# Side-chain replacements in a nanobody modelled against NrdR

## The starting design

The starting design was a 125-residue nanobody (VHH) that sat with all three CDR loops against a largely helical surface of the transcriptional repressor NrdR from Syntrophotalea carbinolica. All structures and binding outcomes described here were computational predictions, and none came from an experiment.

Target sequence: MKCPFCGFADTRVIDSRLGKEGNNIRRRRECSQCERRFTTFERVEDMLPLIIKKDARRQPFDRKKVIGGIQRACEKRPVSIATIEKIVDTLERQLQESGEREIESKIIGQAVMDALHDLDQVAYVRFASVYRQFKDINEFMAELKDILAEGGNVRDN

Starting nanobody: DVQLVESGGGLVQPGGSLRLSCAASGFLISLATMGWFRQAPGKEREFIGAILGLLGKTYYADSEQGRFTISRDNSKNTLYLQMNSLRPEDTAVYYCAKLRYRRGGYFSPSDADYWGQGTLVTVSS

Backbone model:
């Protein structure tokens, strides 16, 4: 790492300490040329995208908010918290692997609805009714009709 | 802009294997419902199989008899179709599609929001 004082390319680590939360490493470095010392922090680059809300605002991905939304839709449904956490873990991993810097919230919402669609159709409808903010009963009834047409032919492995 | 580009088609002998690729842009393939279709000359597009949304459950048309496998590589934003034990009747143009999610083992061409341009597979001795 380049020395910030003299620009010499060769600096060495003389001390390393893991941060209290385990998500960074504090390093003390010394320049081989000017012998000055400085501190650097090493952390995993944040690969989770910013979430673009409907009003164009950017917000960090909030795991707790996503879990909370799914939990409310799954209230009194046979969907365990472990299953809900697995959905969100999968979502986070896929967002990290994509390398995208920003993603629209509607894409995340659709991904969650698709996952619920497979797990519990009632939880799916409850999540969709809040998340999509259906404009009228006709739009809601169209969604229900689509679900009913699907349910007659499903074969899982 | 959503774009889908199939590749990997070509000439293969009966009993052979081939892997098709579908490079996606404009959306995250790992969060989408994706499918493979094929169209033989003079016939309509026929559903082959799909991989569904975030959890990635797969469904296949009964006509494929376990010969085909759908997978995806999220880091490359790419969908794959592995085809084994190929037969002359598998000769067709193969298309990937971004599908509207629906629960069920079968999708029709009307369920597709976006199509690729297709890649030709010829199975001939």
């Amino acid at each position: 790492m380049k020395c910030p004082f003299c620009g010499f390319a060769d600096t060495r680590v003389i001390d390393s300490r893991l941060g209290k939360e385990g998500n960074n490493i504090r390093r003390r470095r010394e320049c081989s040329q000017c012998e000055r010392r400085f501190t650097t922090f090493e952390r995993v680059e944040d690969m989770l995208p910013l979430i673009i809300k409907k009003d164009a605002r950017r917000q960090p991905f909030d795991r707790k908010k996503v879990i909370g939304g799914i939990q409310r839709a799954c209230e009194k449904r046979p969907v365990s918290i472990a299953t809900i956490e697995k959905i969100v873990d999968t979502l986070e991993r896929q967002l990290q692997e994509s390398g995208e810097r920003e993603i629209e919230s509607k894409i995340i919402g659709q991904a969650v609805m698709d996952a619920l669609h497979d797990l519990d159709q009632v939880a799916y409808v409850r999540f969709a009714s809040v998340y999509r903010q259906f404009k009228d009963i006709n739009e809601f009834m169209a969604e229900l009709k689509d679900i009913l047409a699907e349910g007659g032919n499903v074969r899982d492995n | 802009d959503v774009q889908l580009v199939e590749s990997g088609g070509g000439l293969v002998q009966p009993g052979g294997s081939l892997r098709l690729s579908c490079a996606a842009s404009g959306f995250l393939i790992s969060l989408a419902t994706m499918g493979w279709f094929r169209q033989a000359p003079g016939k309509e597009r026929e559903f082959i199989g799909a991989i569904l949304g975030l959890l990635g459950k797969t469904y296949y048309a009964d006509s494929e008899q376990g010969r085909f496998t759908i997978s995806r590589d999220n880091s490359k934003n790419t969908l794959y179709l592995q085809m084994n034990s190929l037969r002359p009747e598998d000769t067709a143009v193969y298309y990937c599609a971004k599908l509207r999610y629906r629960r069920g083992g079968y999708f029709s061409p009307s369920d597709a929001d976006y199509w690729g341009q297709g890649t030709l597979v010829t199975v001939s001795s």

Residues were numbered sequentially along each chain, not by an antibody scheme. In CDR1, L28 lay against target S98, E100 and I103, while S30 and L31 met target Q94. Binder L31, together with L54 and L55 of CDR2, covered a mostly nonpolar patch formed by target T90, L91, A111 and A115. CDR3 reached a more polar region, where Y101, R102 and R103 faced target D114, H117, D118, Q121 and E150. Each subsequent design was made from the best design so far and compared with it.

## L31E

Binder L31, which rested on target L91, Q94 and A111, was replaced by glutamate. Computed binding went down, and leucine was retained. The complex could not be modelled reliably, but a likely cause was the cost of taking a carboxylate out of water and placing it among nonpolar side chains.

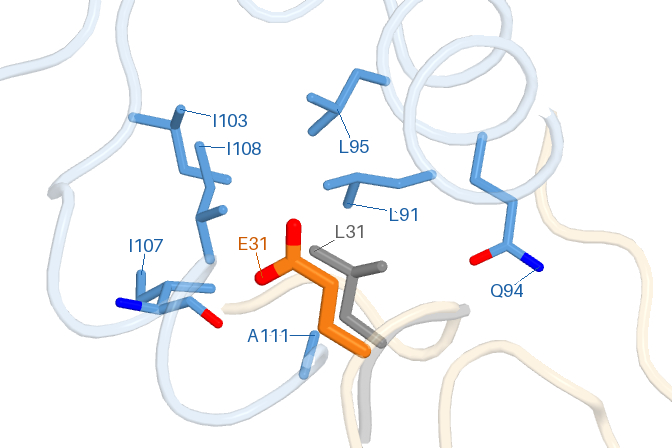
L31E overlaid on the earlier pose near target L91, Q94 and A111, with the old side chain gray, the new one orange and target residues blue. In every panel, a dashed line is a polar contact in that particular model; the text follows the consensus of the predictions, so the two can differ.

## L28F/L54I

Two binder leucines changed together: L28, beside target S98, E100 and I103, and L54, which touched target T90 and L91 and made a backbone hydrogen bond to Q94. The design was predicted to bind worse and was set aside. It had no dependable pose, and either the bulkier ring or isoleucine's branching near the backbone could have been responsible.

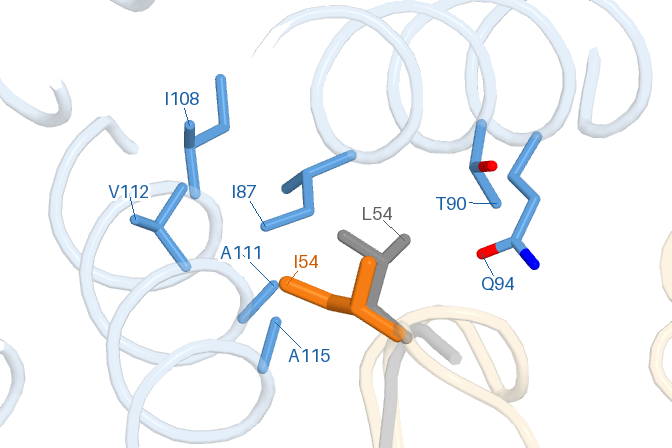
L54I overlaid on the earlier pose, with target T90, Q94, A111 and V112.

## K57R

In CDR2, K57 only grazed target D118 before it became arginine. Although the charge was preserved, the design was predicted to bind worse, so lysine stayed. Its placement was uncertain, and the marginal original contact did not explain the loss.

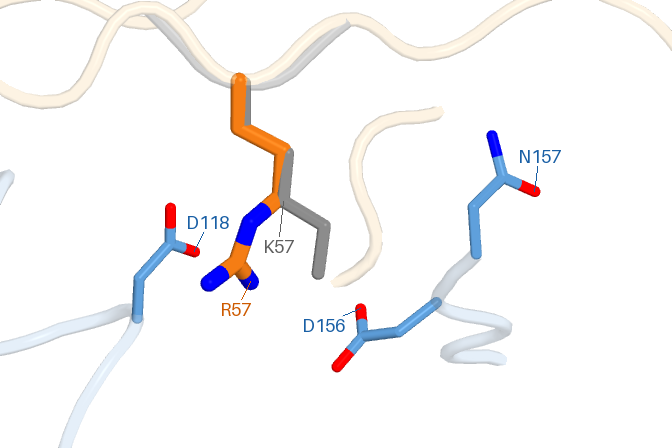
K57R in the earlier pose, with target D118, D156 and N157.

## R103G

Glycine replaced R103 of CDR3, which lay along target H117, Q121 and E150 and formed a backbone hydrogen bond to E150. This lowered computed binding and was not kept. No clear arrangement emerged; removing the side chain presumably sacrificed packing and a positive charge near target E150, and may have loosened the loop.

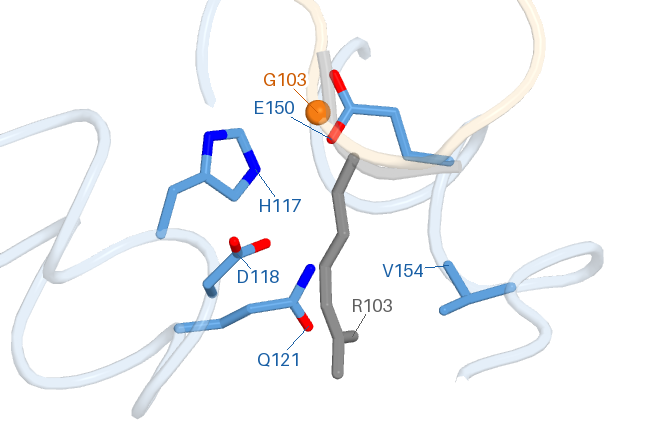
R103G superimposed on the earlier pose beside target H117, Q121 and E150.

## L28T/S30F

This design altered two CDR1 residues: L28, against target S98, E100 and I103, and S30, hydrogen-bonded to target Q94. Computed binding was about unchanged, and the starting design remained the best so far.

The nanobody shifted, with T28 hydrogen-bonding to target E100 and F30 lying on target Q94 and S98. Binder L31 left target L91, Q94 and A111 for E100, while binder L54 gained target Q94 and L95. The new contacts appeared roughly to offset those surrendered.

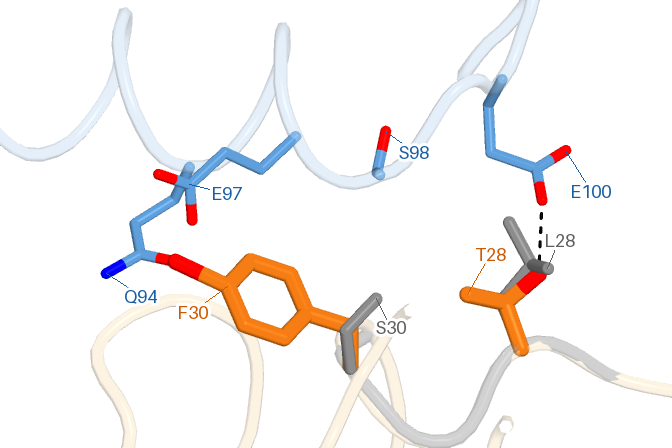
L28T/S30F near target Q94, S98 and E100, with the old binder laid onto the new pose.

## Y101D

Aspartate was introduced at Y101 of CDR3, whose ring had leaned on target D114 and H117 alongside a hydrogen bond to D118. The result was predicted to bind worse and was dropped. It could not be placed with confidence, but the replacement probably gave up aromatic packing while bringing a negative charge close to two target aspartates.

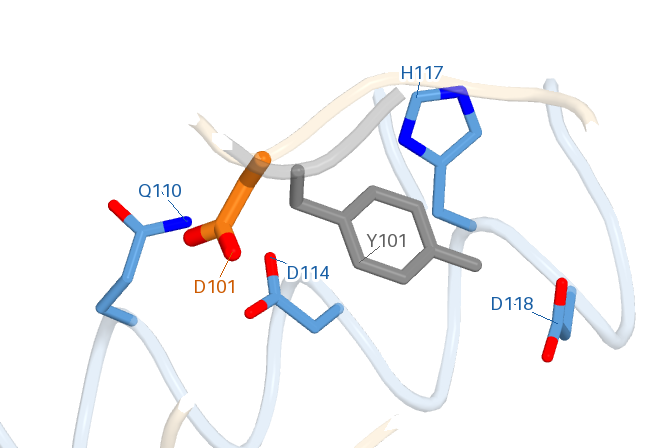
Y101D overlaid on the earlier pose, facing target D114, H117 and D118.

## S30E/R103H

Binder S30, a partner of target Q94, became glutamate, and binder R103, next to target H117, Q121 and E150, became histidine. Computed binding fell, and neither was carried forward. The pose was unresolved. Added charge in CDR1 and a shorter, mostly neutral side chain in CDR3 were both plausible causes that could not be separated.

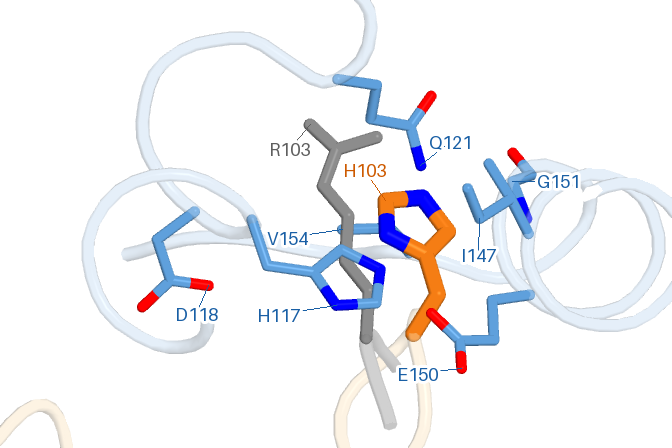
R103H in the earlier pose, with target H117, Q121 and E150.

## L54Q

Glutamine took the place of binder L54, the CDR2 leucine against target T90 and L91. The design was predicted to bind worse, leaving leucine in place. No trustworthy complex was obtained, though an amide would be expected to suit this patch poorly, since nonpolar neighbours cannot replace its hydrogen bonds to water.

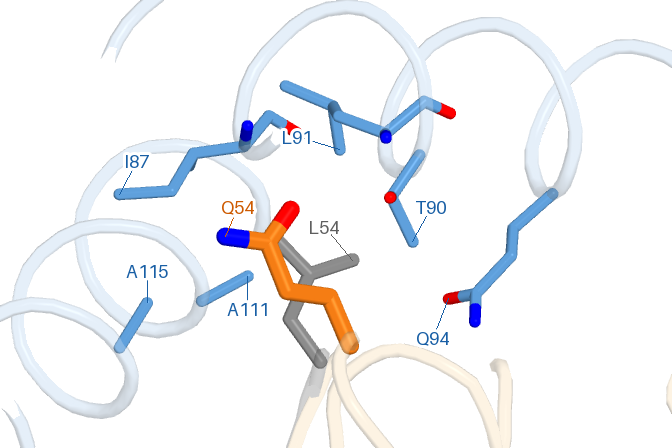
L54Q superimposed on the earlier pose among target T90, L91, Q94 and A111.

## S30G

Binder S30, which both touched and hydrogen-bonded to target Q94, was reduced to glycine. Computed binding went up sharply, making this the best design so far.

G30 hardly reached target Q94, but the nanobody moved so that framework N74 hydrogen-bonded to that residue. Binder L54 exchanged its backbone hydrogen bond to target Q94 for packing against it, while binder L28 and L31 lost target I103 and L91, respectively. Glycine's small size or backbone freedom may have permitted a better overall seating, although the contacts alone did not explain so large a gain.

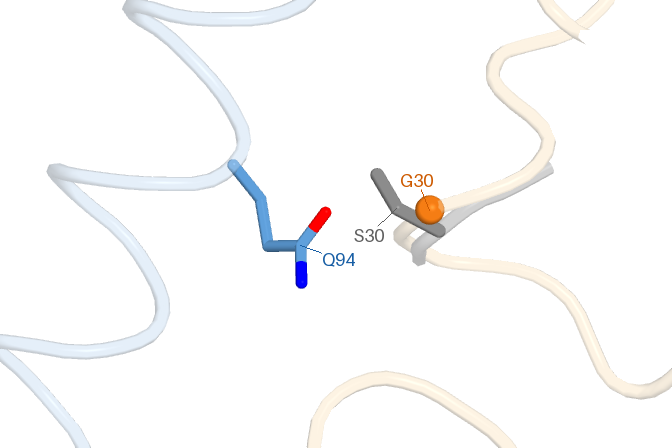
S30G beside target Q94.

## G30Q

The new glycine in CDR1, in only glancing contact with target Q94, was replaced by glutamine. This design was predicted to bind far worse, and G30 was kept. Its orientation on the target was uncertain, but the loss was consistent with the shifted pose favouring a minimal or flexible residue here.

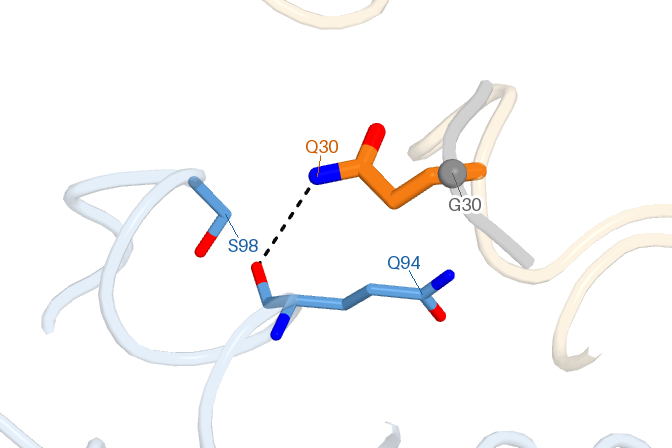
G30Q with target Q94 and S98.

## L52N/Y101W

L52 in CDR2 had no persistent target contact, whereas Y101 in CDR3 now lay on target D114 and H117 and hydrogen-bonded to the D114 backbone. Replacing them with asparagine and tryptophan raised computed binding, and both joined G30 in the best design so far.

Binder N52 now bonded to the backbone of target D114, and W101 spread over target D114, H117 and D118. Binder T33 gained a hydrogen bond to target D114, L55 reached target I87, and L54 traded target Q94 for V112. The amide may have taken over tyrosine's polar role while the larger ring added packing, but neither replacement could be credited alone.

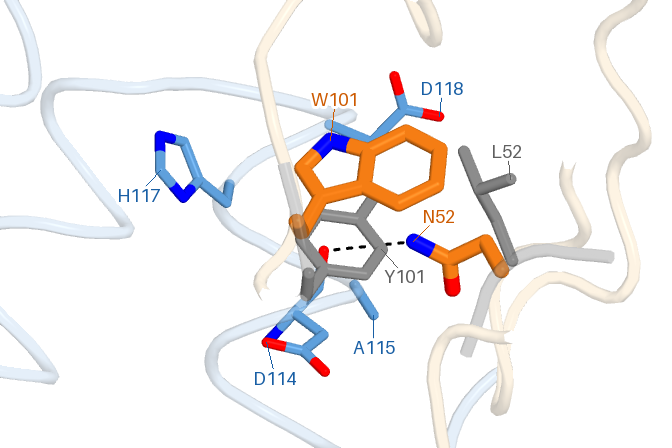
L52N/Y101W with target D114, A115, H117 and D118.

## L54I/W101R

Isoleucine replaced binder L54, by now against target T90, L91, A111 and V112, and arginine replaced binder W101, on target D114, H117 and D118. Computed binding dropped steeply, and the pair was discarded.

In a shifted pose, I54 touched target T90, A111 and A115, and R101 retained only target H117. Binder T33 and N52 lost their hydrogen bonds to target D114. New contacts, including one from binder N52 to target D118, apparently did not compensate. The share owed to each replacement remained unknown.

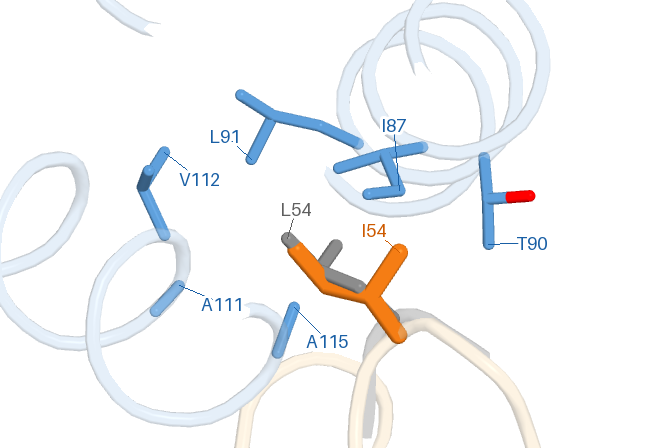
L54I among target T90, L91, A111, V112 and A115.

## R103K

Binder R103, then touching target Q121 and E150, was exchanged for lysine. The design was predicted to bind about as well, and arginine was retained. K103 preserved both contacts and the backbone hydrogen bond to target E150, while binder K57 gained a salt bridge to target D118. Either long, positive side chain seemed adequate here.

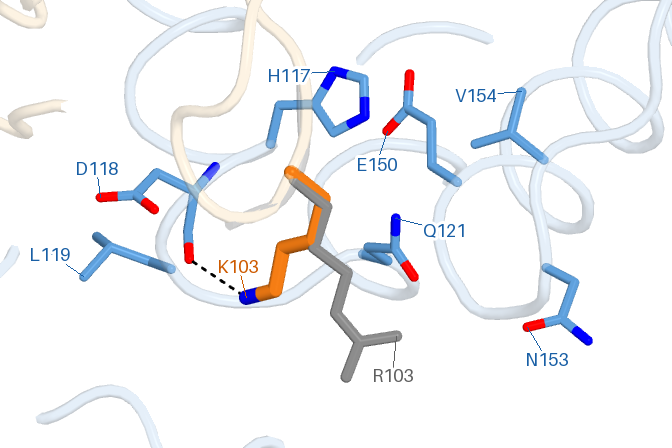
R103K near target H117, Q121 and E150.

## W101F

The CDR3 tryptophan covering target D114, H117 and D118 became phenylalanine. Computed binding went down by a wide margin, so W101 stayed. No reliable structure accompanied the result. An aromatic ring alone was apparently insufficient: phenylalanine is smaller than tryptophan and lacks the hydrogen-bond donor that both tryptophan and tyrosine can offer an acidic surface.

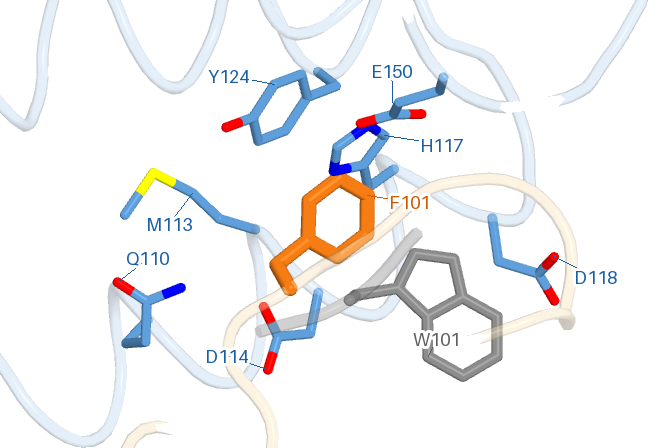
W101F overlaid on the earlier pose, with target D114, H117 and D118.

## G30Q in the presence of N52 and W101

Binder G30, still barely reaching target Q94, was again changed to glutamine, this time with N52 and W101 present. The design was predicted to bind worse and was not adopted. Q30 settled against target Q94, and binder K57 formed a salt bridge with target D118, but binder N74 lost its hydrogen bond to Q94. Direct contact from position 30 seemed to be worth less than the room or flexibility that glycine provided.

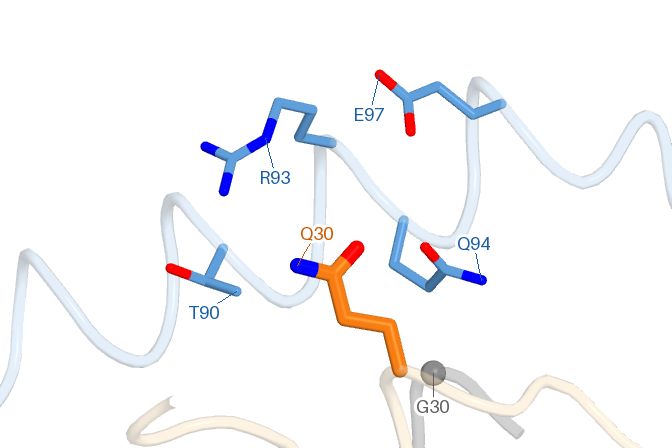
G30Q with target T90, R93, Q94 and E97.

## G30Q/R103S

Glutamine at binder position 30, near target Q94, was next combined with serine in place of binder R103, which contacted target Q121 and E150. Computed binding declined, and the best design so far was unchanged.

Q30 lay against target Q94 with a backbone hydrogen bond to it. S103 kept the arginine's contacts and added a hydrogen bond to target Q121, while binder L54 gained target A115. Because G30Q alone had already lowered computed binding, the loss could not be assigned to serine.

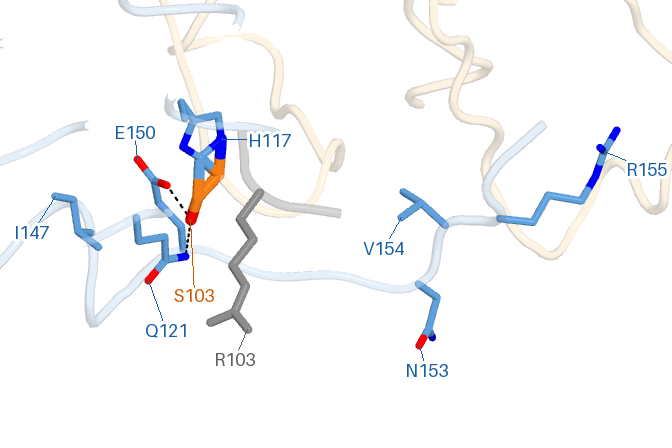
R103S beside target H117, Q121 and E150.

## L54V

Binder L54, seated on target T90, L91, A111 and V112, was shortened to valine. The design was predicted to bind far worse, and leucine was kept. Although the pose was left in doubt, the result suggested that nonpolar character was not enough: a shorter side chain, branched near the backbone, probably could not fill the same space.

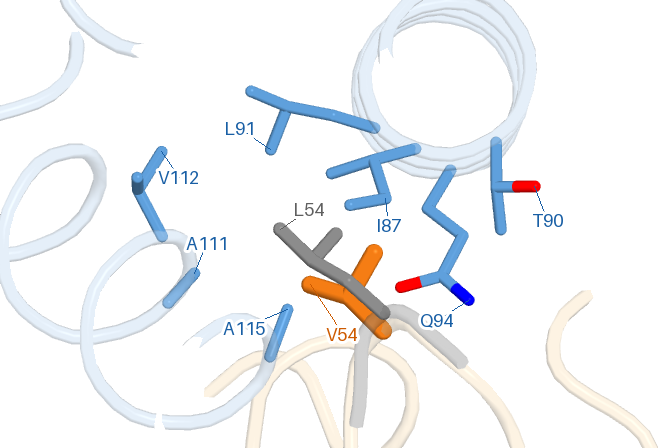
L54V in the earlier pose, with target T90, L91, A111 and V112.

## T33S

T33 in CDR1, hydrogen-bonded to target D114, became serine, losing a methyl group while keeping its hydroxyl. Computed binding went up, and the replacement was carried forward. S33 maintained the bond, and binder W101 gained a hydrogen bond to target D118 and a backbone hydrogen bond to target H117. Removing the methyl may have let CDR3 settle more favourably against the helix.

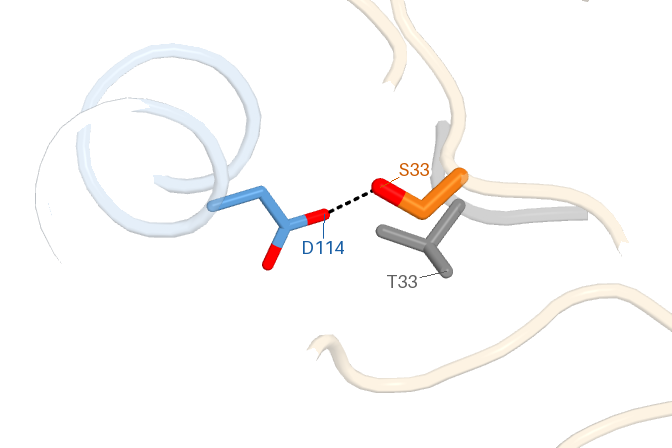
T33S beside target D114.

## S30G/T33S/L52N/Y101W

The best design overall carried S30G/T33S/L52N/Y101W. It was predicted to bind far better than the starting nanobody, and its interface was modelled with confidence.

Final nanobody: DVQLVESGGGLVQPGGSLRLSCAASGFLIGLASMGWFRQAPGKEREFIGAINGLLGKTYYADSEQGRFTISRDNSKNTLYLQMNSLRPEDTAVYYCAKLRWRRGGYFSPSDADYWGQGTLVTVSS

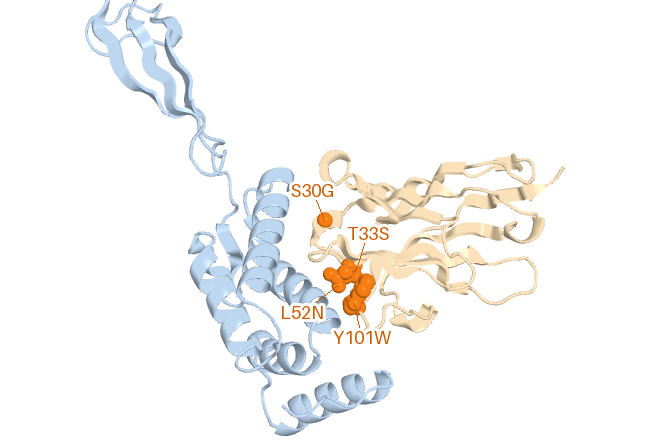
The final complex, with the target pale blue, the binder pale orange and the side chains that differ from the start as orange spheres.

## What the predictions favoured against NrdR

On the nonpolar patch, the predictions favoured leucines. Binder L31 and L54 shared target L91 and A111, with L54 extending to target I87, T90 and V112, while binder L55 covered target I87, A115, D118 and L119. Charge at position 31 and a polar or shorter residue at 54 were disfavoured. Isoleucine at 54 appeared only in paired replacements, both predicted to bind worse.

Around target D114, H117 and D118, the preferred arrangement was a large aromatic hydrogen-bond donor, W101, accompanied by the small polar S33 and N52. Binder K57 and Y59 also engaged target D118 in the final model. Aspartate and phenylalanine at 101 each lowered computed binding, as did arginine in combination with L54I. Further along CDR3, R102 formed a salt bridge with target E150, and position 103 accepted arginine or lysine, whereas glycine was disfavoured.

Near target Q94, the predictions favoured glycine at binder position 30 over serine or glutamine, leaving framework N74 to supply the hydrogen bond. At both positions 30 and 33, trimming a side chain raised computed binding, and the new contacts appeared elsewhere in the binder.